# Nanobody edits against a cytochrome c oxidase subunit

Target, a cytochrome c oxidase subunit: MSEETPLRTVGFDARFPNQNQTKHCWQSYVDYHKCINAKGEDFEPCKVFFKTYSALCPVDWVEKWDGQREAGKFAGDLN

Starting nanobody, numbered sequentially along the chain: EVQLVESGGGLVQPGGSLRLSCAASGFFFEAYYMSWVRQAPGKGLEWVSYIYGLRGTINYADSVKGRFTISRDNSKNTLYLQMNSLRAEDTASYYCARSIGGGRIFDVWGQGTLVTVSS

Backbone model:
Amino acid sequence: MSEETPLRTVGFDARFPNQNQTKHCWQSYVDYHKCINAKGEDFEPCKVFFKTYSALCPVDWVEKWDGQREAGKFAGDLN
Amino acid sequence: EVQLVESGGGLVQPGGSLRLSCAASGFFFEAYYMSWVRQAPGKGLEWVSYIYGLRGTINYADSVKGRFTISRDNSKNTLYLQMNSLRAEDTASYYCARSIGGGRIFDVWGQGTLVTVSS
């Protein structure tokens, strides 16, 4: 509950999705942008990552990350 | 060859309605924030509304809330603005614009479509 660490327990917190889904959200977001940077926006296999992160990520996280990428301040490696 | 082409502008009386369309091509339409921005004669640009994401997150400027409705049809790559209860102050050129972050920097613009609200 309190001090049990989420890294060992996948502690459920309604403000944050399950730990695996949070990582899956982030990874899919990063993979989408890596994919289109390498293959172009029209490359259909990249679109699976878009659909995945659109389904898994809270919208406000995506809006924050999109804003960071737009400003050149995104922390993830997109190469 | 990214393009945005607006249509549907015209002359309308106060209290009337118009529906604007923006045909998009050359990009993965549903991955972008799509916005309407307007410019009244002799004035600066005023952001009107945006729509984003597969879940359809929408925002409006206070000046148009309750009167304008943004929507999009991803299968047709088309953005819409339904404008109801039009007022003289809505007279402006209306532009469709694309951005990658929450409507802050617009990298592609349409040519605009003129809406004139006058009796």

All structures and outcomes here were computed rather than measured, and real binding may differ.

## The binder loops at target Glu41, Val59 and Glu70

In round 1, tyrosine in place of Phe27 and valine in place of Ile100 in the binder were expected to lower affinity for the target. Phe27 in CDR1 had only grazed target Glu41, while Ile100 in CDR3 had rested against target Glu70. The shorter valine may have covered Glu70 less well, but the variant could not be placed reliably. The starting design remained the parent sequence.

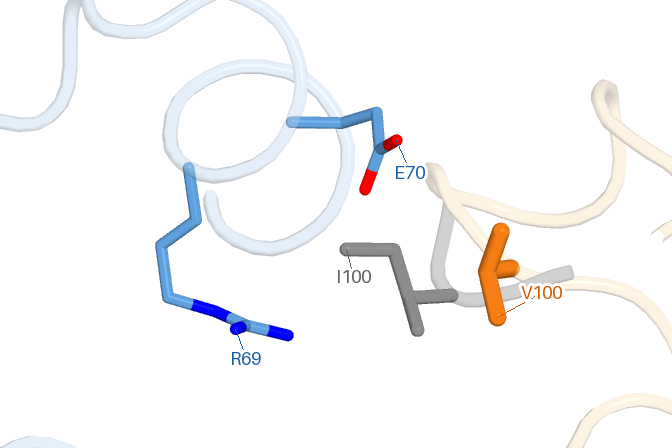
Valine in place of binder Ile100 near target Arg69 and Glu70, with the old side chain gray, the new one orange and target residues blue. Here and below, any dashes link polar atoms that lie close in one sampled model; some don't hold up in repeat predictions, and the text doesn't count them.

With isoleucine in place of Thr57 and serine in place of Gly103 in round 2, the binder was predicted to outbind the parent sequence. Position 57 in CDR2 still lay against target Val59, a nonpolar partner that plausibly suited isoleucine better than threonine. Position 103 in CDR3, previously without a stable contact, now hydrogen-bonded to target Glu70 through backbone and side chain.

Nearby, binder Tyr52 left target Val62 to pack against and hydrogen-bond with target Glu63, while binder Tyr33 lost its packing there and Tyr50 its hydrogen bond. Either edit could have driven the gain, and both were carried forward.

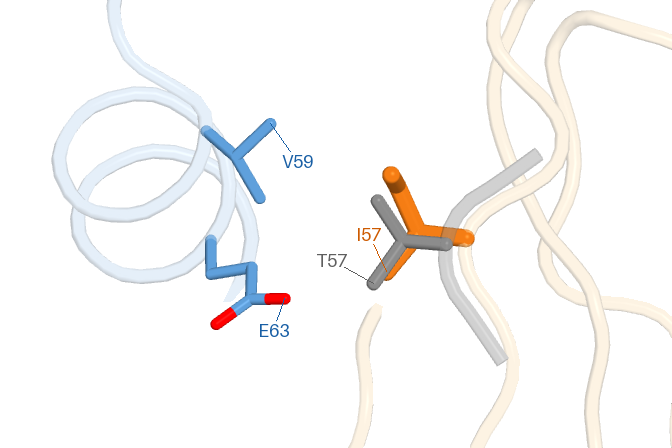
Isoleucine in place of binder Thr57, with target Val59 and Glu63.

Carrying threonine in place of Phe27 and tyrosine in place of Ser103, the round 3 design was modelled as a far weaker binder than the parent sequence. Its position on the target was uncertain. Phe27 had scarcely reached target Glu41 but may have supported CDR1, and a bulky ring may not have fitted where serine bonded to target Glu70. Both edits were dropped.

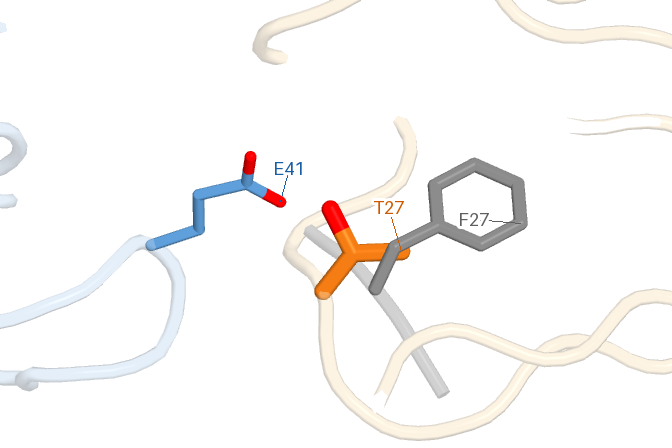
Threonine in place of binder Phe27, with target Glu41.

In round 4, leucine in place of Gly102 and glycine in place of Ser103 in the binder were expected to raise affinity. Gly102 had only brushed target Glu70, whereas leucine packed against target Glu63, probably using the nonpolar stem that a glutamate offers beneath its charged tip. Gly103 kept the backbone hydrogen bond to Glu70, suggesting that the serine hydroxyl was dispensable.

Binder Ile105 also settled against Glu70, as in the starting design, and binder Arg55 lost its bond to the backbone of target Cys57. Both edits entered the parent sequence.

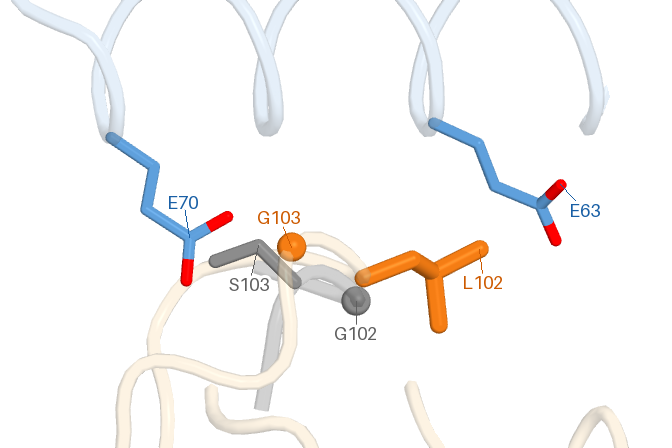
Leucine in place of binder Gly102 and glycine in place of Ser103, with target Glu63 and Glu70.

## The target's Phe50 patch and acidic helix

With glutamate in place of Phe28 and arginine in place of Leu102 in round 5, the binder was predicted to fall far short of the parent sequence. Phe28 in CDR1 had nestled among target Tyr32, Glu41, Lys47 and Phe50, its backbone bonded to Glu41. No dependable pose emerged, but exchanging that ring for a negative charge beside Glu41 was a plausible cost. Leu102's packing against target Glu63 may also have been missed. Neither edit was kept.

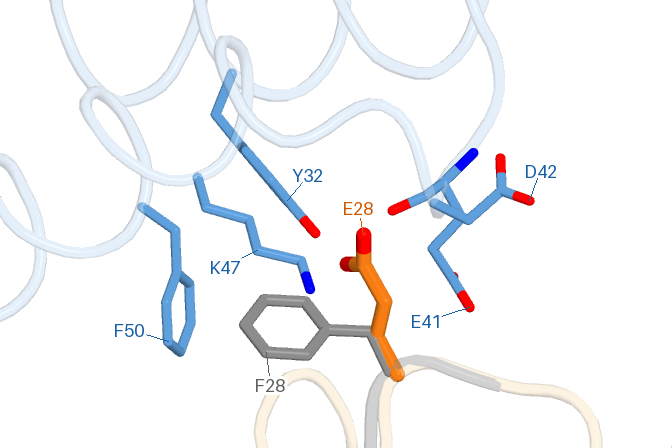
Glutamate in place of binder Phe28, overlaid on the earlier pose, with target Tyr32, Glu41, Lys47 and Phe50.

Carrying arginine in place of Tyr33 and serine in place of Gly101, the round 6 design was computed to bind much more weakly and was set aside. Tyr33 in CDR1 had both leaned on and hydrogen-bonded to target Asp66, while Gly101 in CDR3 had skimmed Asp66 and Glu70. Arginine offered a charge complementary to this acidic helix, yet the pair yielded no trustworthy placement.

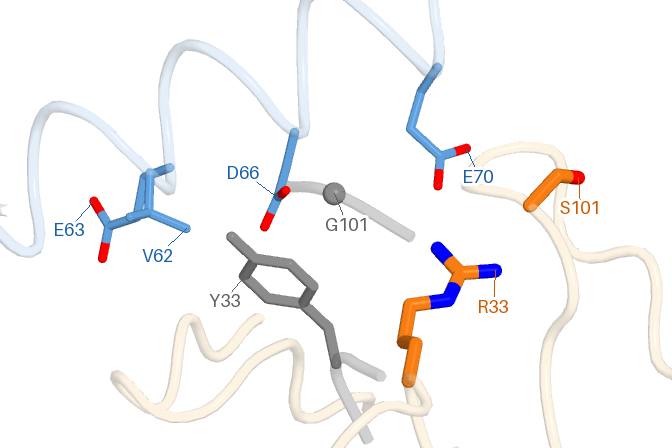
Arginine in place of binder Tyr33 and serine in place of Gly101, with target Val62, Glu63, Asp66 and Glu70.

In round 7, serine in place of Tyr50 and proline in place of Arg55 in the binder's CDR2 were expected to lower affinity sharply. Tyr50 had been marginal to target Glu63, but Arg55 had hydrogen-bonded to the backbone of target Ser54. Proline cannot donate that bond, and losing the tyrosine ring may have loosened the loop. The binding mode was unresolved, and the parent sequence stayed.

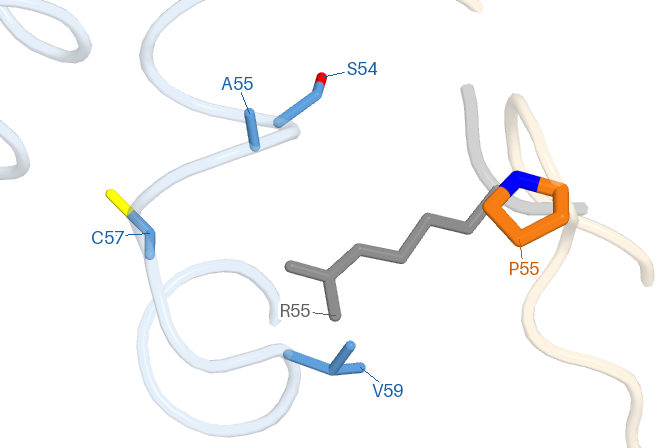
Proline in place of binder Arg55, overlaid on the earlier pose, with target Ser54, Ala55, Cys57 and Val59.

With histidine in place of both Tyr33 and Gly101 in round 8, the modelled binder appeared to underperform the parent sequence by a wide margin. It had no convincing pose and was discarded. Although aromatic and polar, histidine may have been too short to reproduce tyrosine's bond to target Asp66, or too large for the space glycine occupied beside the helix.

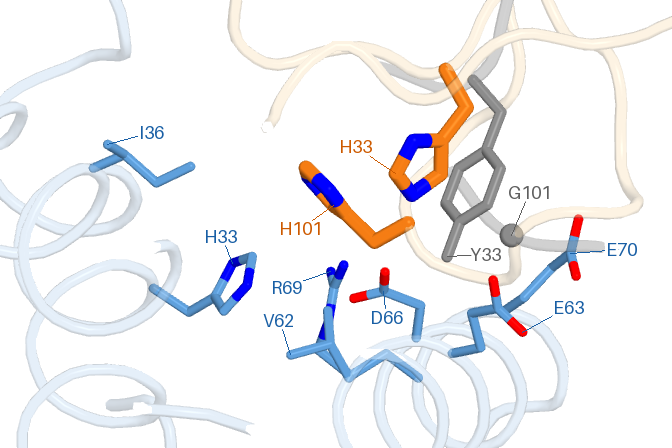
Histidine in place of binder Tyr33 and Gly101, overlaid on the earlier pose, with target residues including Glu63, Asp66 and Glu70.

## CDR2 and the target surface around Val59

Carrying leucine in place of Ile57 and valine in place of Ile100, the round 9 design was predicted to be a weaker binder than the parent sequence. Leu57 lay against target Glu63 instead of Val59, giving up a hydrophobic pairing, while Val100 still met target Glu70 with a smaller side chain. Either change could explain the loss, and neither was retained.

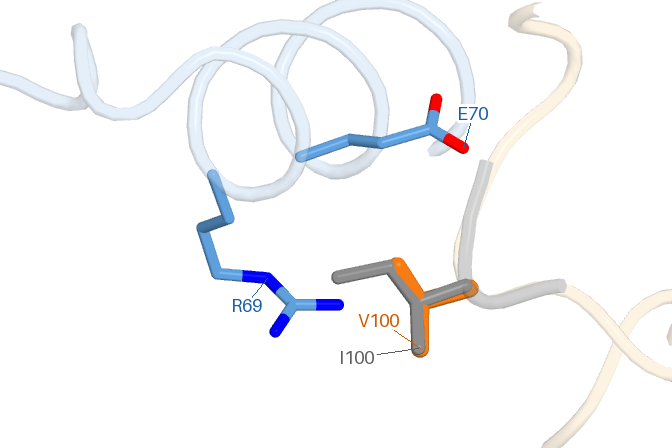
Valine in place of binder Ile100, with target Arg69 and Glu70.

In round 10, glutamate in place of Gly53 and leucine in place of Ile57 in the binder were expected to reduce affinity greatly. Gly53 had sat at the edge of target Phe50, and Ile57 against Val59. The variant could not be positioned with confidence and was dropped. Its steeper fall than in round 9 hinted that a large, charged residue fitted poorly at position 53.

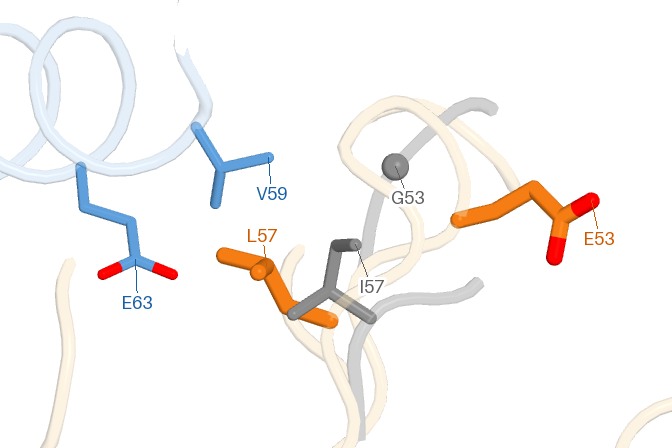
Glutamate in place of binder Gly53 and leucine in place of Ile57, overlaid on the earlier pose, with target Val59 and Glu63.

With proline in place of Arg55 and leucine in place of Ile57 in round 11, the binder was predicted to trail far behind the parent sequence, which was kept. The new contacts were uncertain, but the edits may have disturbed neighboring CDR2 footholds, the bond to target Ser54 and the packing against Val59. Proline's restricted backbone could also have reshaped the loop.

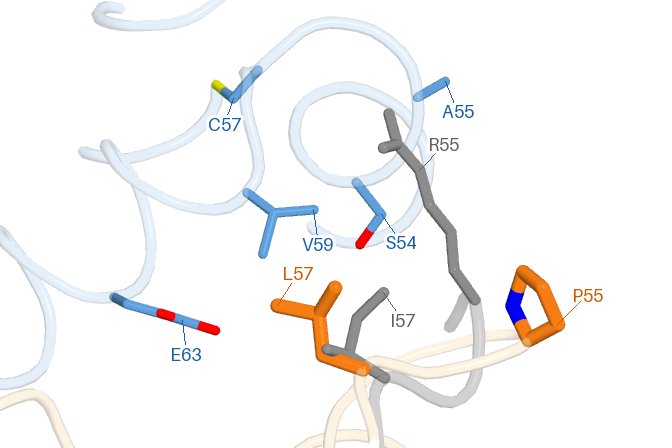
Proline in place of binder Arg55 and leucine in place of Ile57, overlaid on the earlier pose, with target Ser54, Cys57, Val59 and Glu63.

## Around the target helix from Glu63 to Glu70

Carrying asparagine in place of Tyr33 and tyrosine in place of Leu102, the round 12 design was modelled as a much poorer binder and was not adopted. Asparagine lacked the reach and ring that Tyr33 had presented to target Asp66, and tyrosine may have crowded leucine's site on target Glu63. Without a reliable pose, both explanations remained tentative.

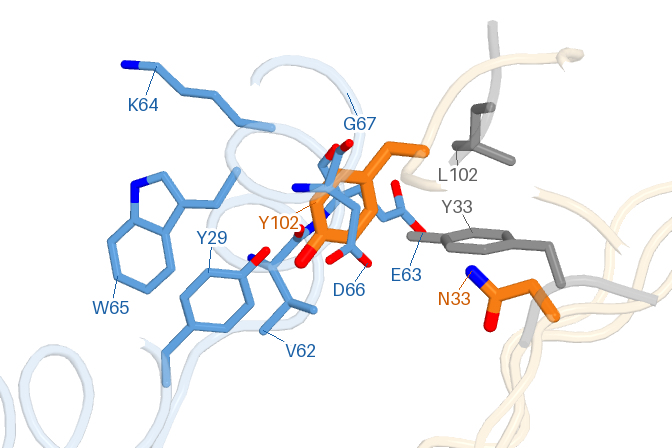
Asparagine in place of binder Tyr33 and tyrosine in place of Leu102, overlaid on the earlier pose, with target residues including Glu63 and Asp66.

In round 13, asparagine in place of Arg55 and glutamate in place of Gly101 in the binder were expected to cut affinity steeply. No clear arrangement emerged, and both edits were rejected. Asparagine may have fallen short of the target Ser54 backbone that arginine had reached, while the new glutamate risked repulsion from target Asp66 and Glu70.

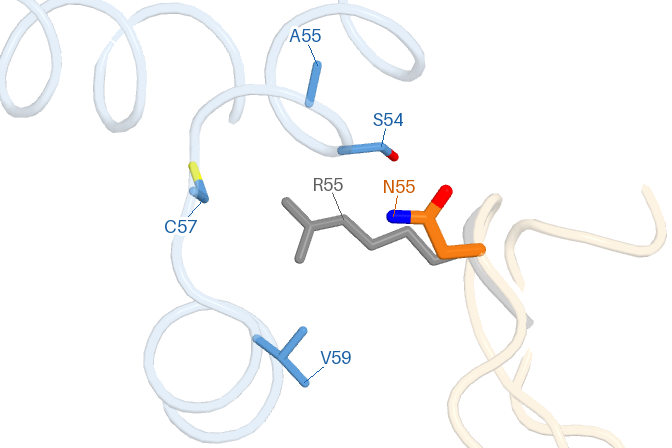
Asparagine in place of binder Arg55, overlaid on the earlier pose, with target Ser54, Ala55, Cys57 and Val59.

With histidine in place of Tyr32 and leucine in place of Tyr33 in round 14, the binder was computed to perform far below the parent sequence. These CDR1 tyrosines had packed against and hydrogen-bonded to target Glu41 and Asp66, respectively. Removing their hydroxyls probably cost those bonds, although the variant's placement was too doubtful to confirm it. The parent sequence was unchanged.

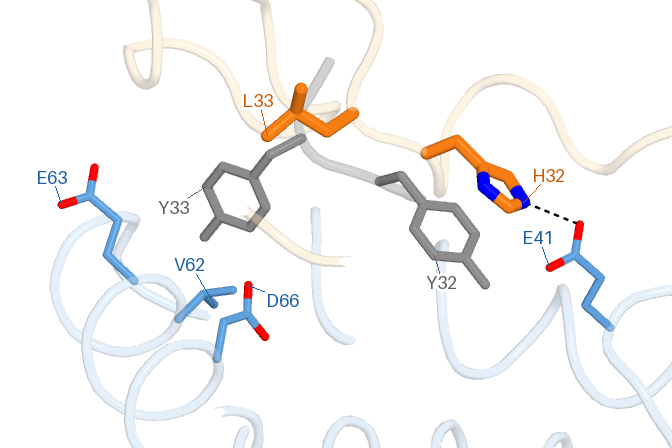
Histidine in place of binder Tyr32 and leucine in place of Tyr33, with target Glu41, Val62, Glu63 and Asp66.

Carrying alanine in place of Gly56 and lysine in place of Ile105, the round 15 design was predicted to be a stronger binder than the parent sequence. Lys105 in CDR3 preserved the packing against target Glu70 and added a backbone hydrogen bond to it, and its positive charge plausibly suited the acidic surroundings. Position 56 made no lasting target contact before or after, though alanine might have steadied CDR2. Both edits were carried forward.

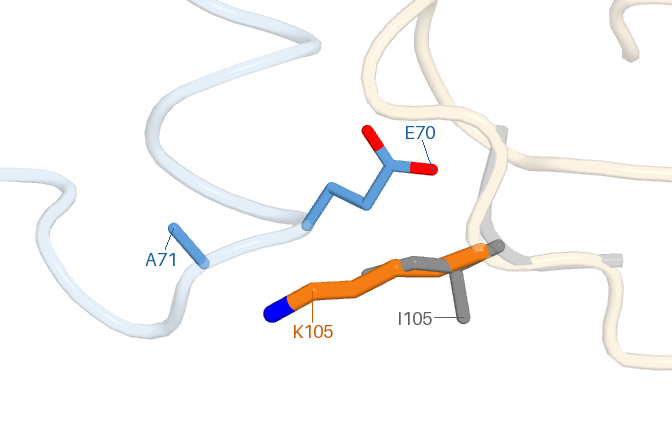
Lysine in place of binder Ile105, with target Glu70 and Ala71.

In round 16, valine in place of Ile57 and tryptophan in place of Lys105 in the binder were expected to lower affinity greatly. Val57 still touched target Val59, with less nonpolar surface to offer. Trp105 rested on target Glu70, but the backbone hydrogen bond and the positive charge were gone. Any of these losses may have contributed, and neither edit was kept.

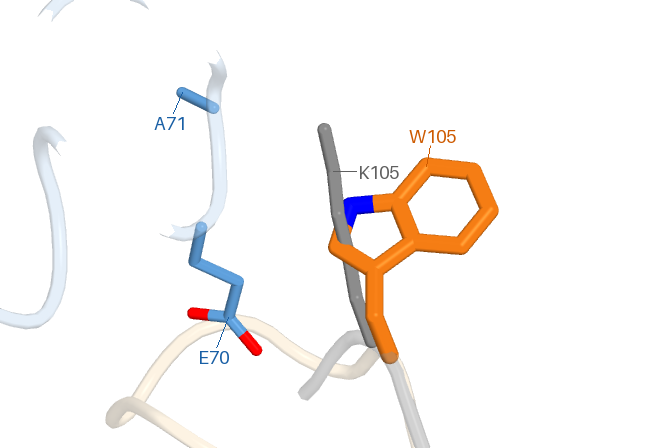
Tryptophan in place of binder Lys105, with target Glu70 and Ala71.

## The whole interface

The best design came from round 15: EVQLVESGGGLVQPGGSLRLSCAASGFFFEAYYMSWVRQAPGKGLEWVSYIYGLRAIINYADSVKGRFTISRDNSKNTLYLQMNSLRAEDTASYYCARSIGLGRKFDVWGQGTLVTVSS

It differed from the start at Ala56, Ile57, Leu102 and Lys105 and was predicted to bind far better, with moderate confidence in the modelled interface.

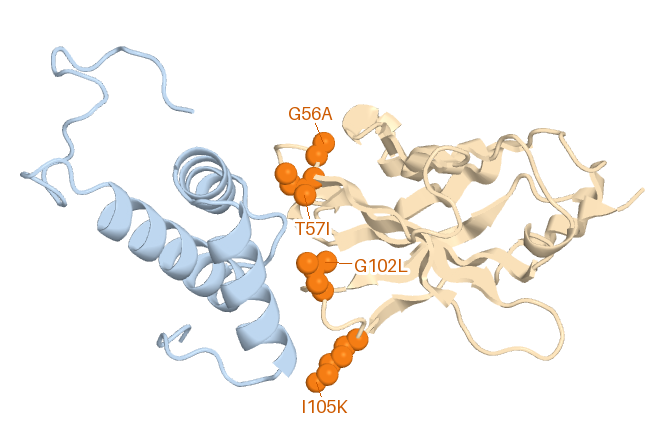
The final complex, with the target pale blue, the binder pale orange and side chains that differ from the start as orange spheres.

In CDR1, the predictions favored keeping an aromatic Phe28 against target Glu41, Lys47 and Phe50, along with tyrosines at binder positions 32 and 33 to hydrogen-bond with target Glu41 and Asp66. Binder Glu30, Ala31 and Leu54 also covered Phe50 but were never edited. In CDR2, they favored the long donor Arg55, which in the final design reached the backbone of target Ser54 and Cys57, and isoleucine at 57 against target Val59. In CDR3, they favored leucine at 102 against target Glu63, glycine at 101, and Ile100, a small residue at 103 and Lys105 gathered around target Glu70.

The predictions disfavored designs that replaced the CDR1 aromatics, Tyr50 or Arg55, enlarged Gly53 or Gly101, brought negative charge near the target's acidic residues, used leucine or valine at 57, or put large rings at binder positions 102, 103 or 105. Because every round paired its edits, each single-position preference remained an inference.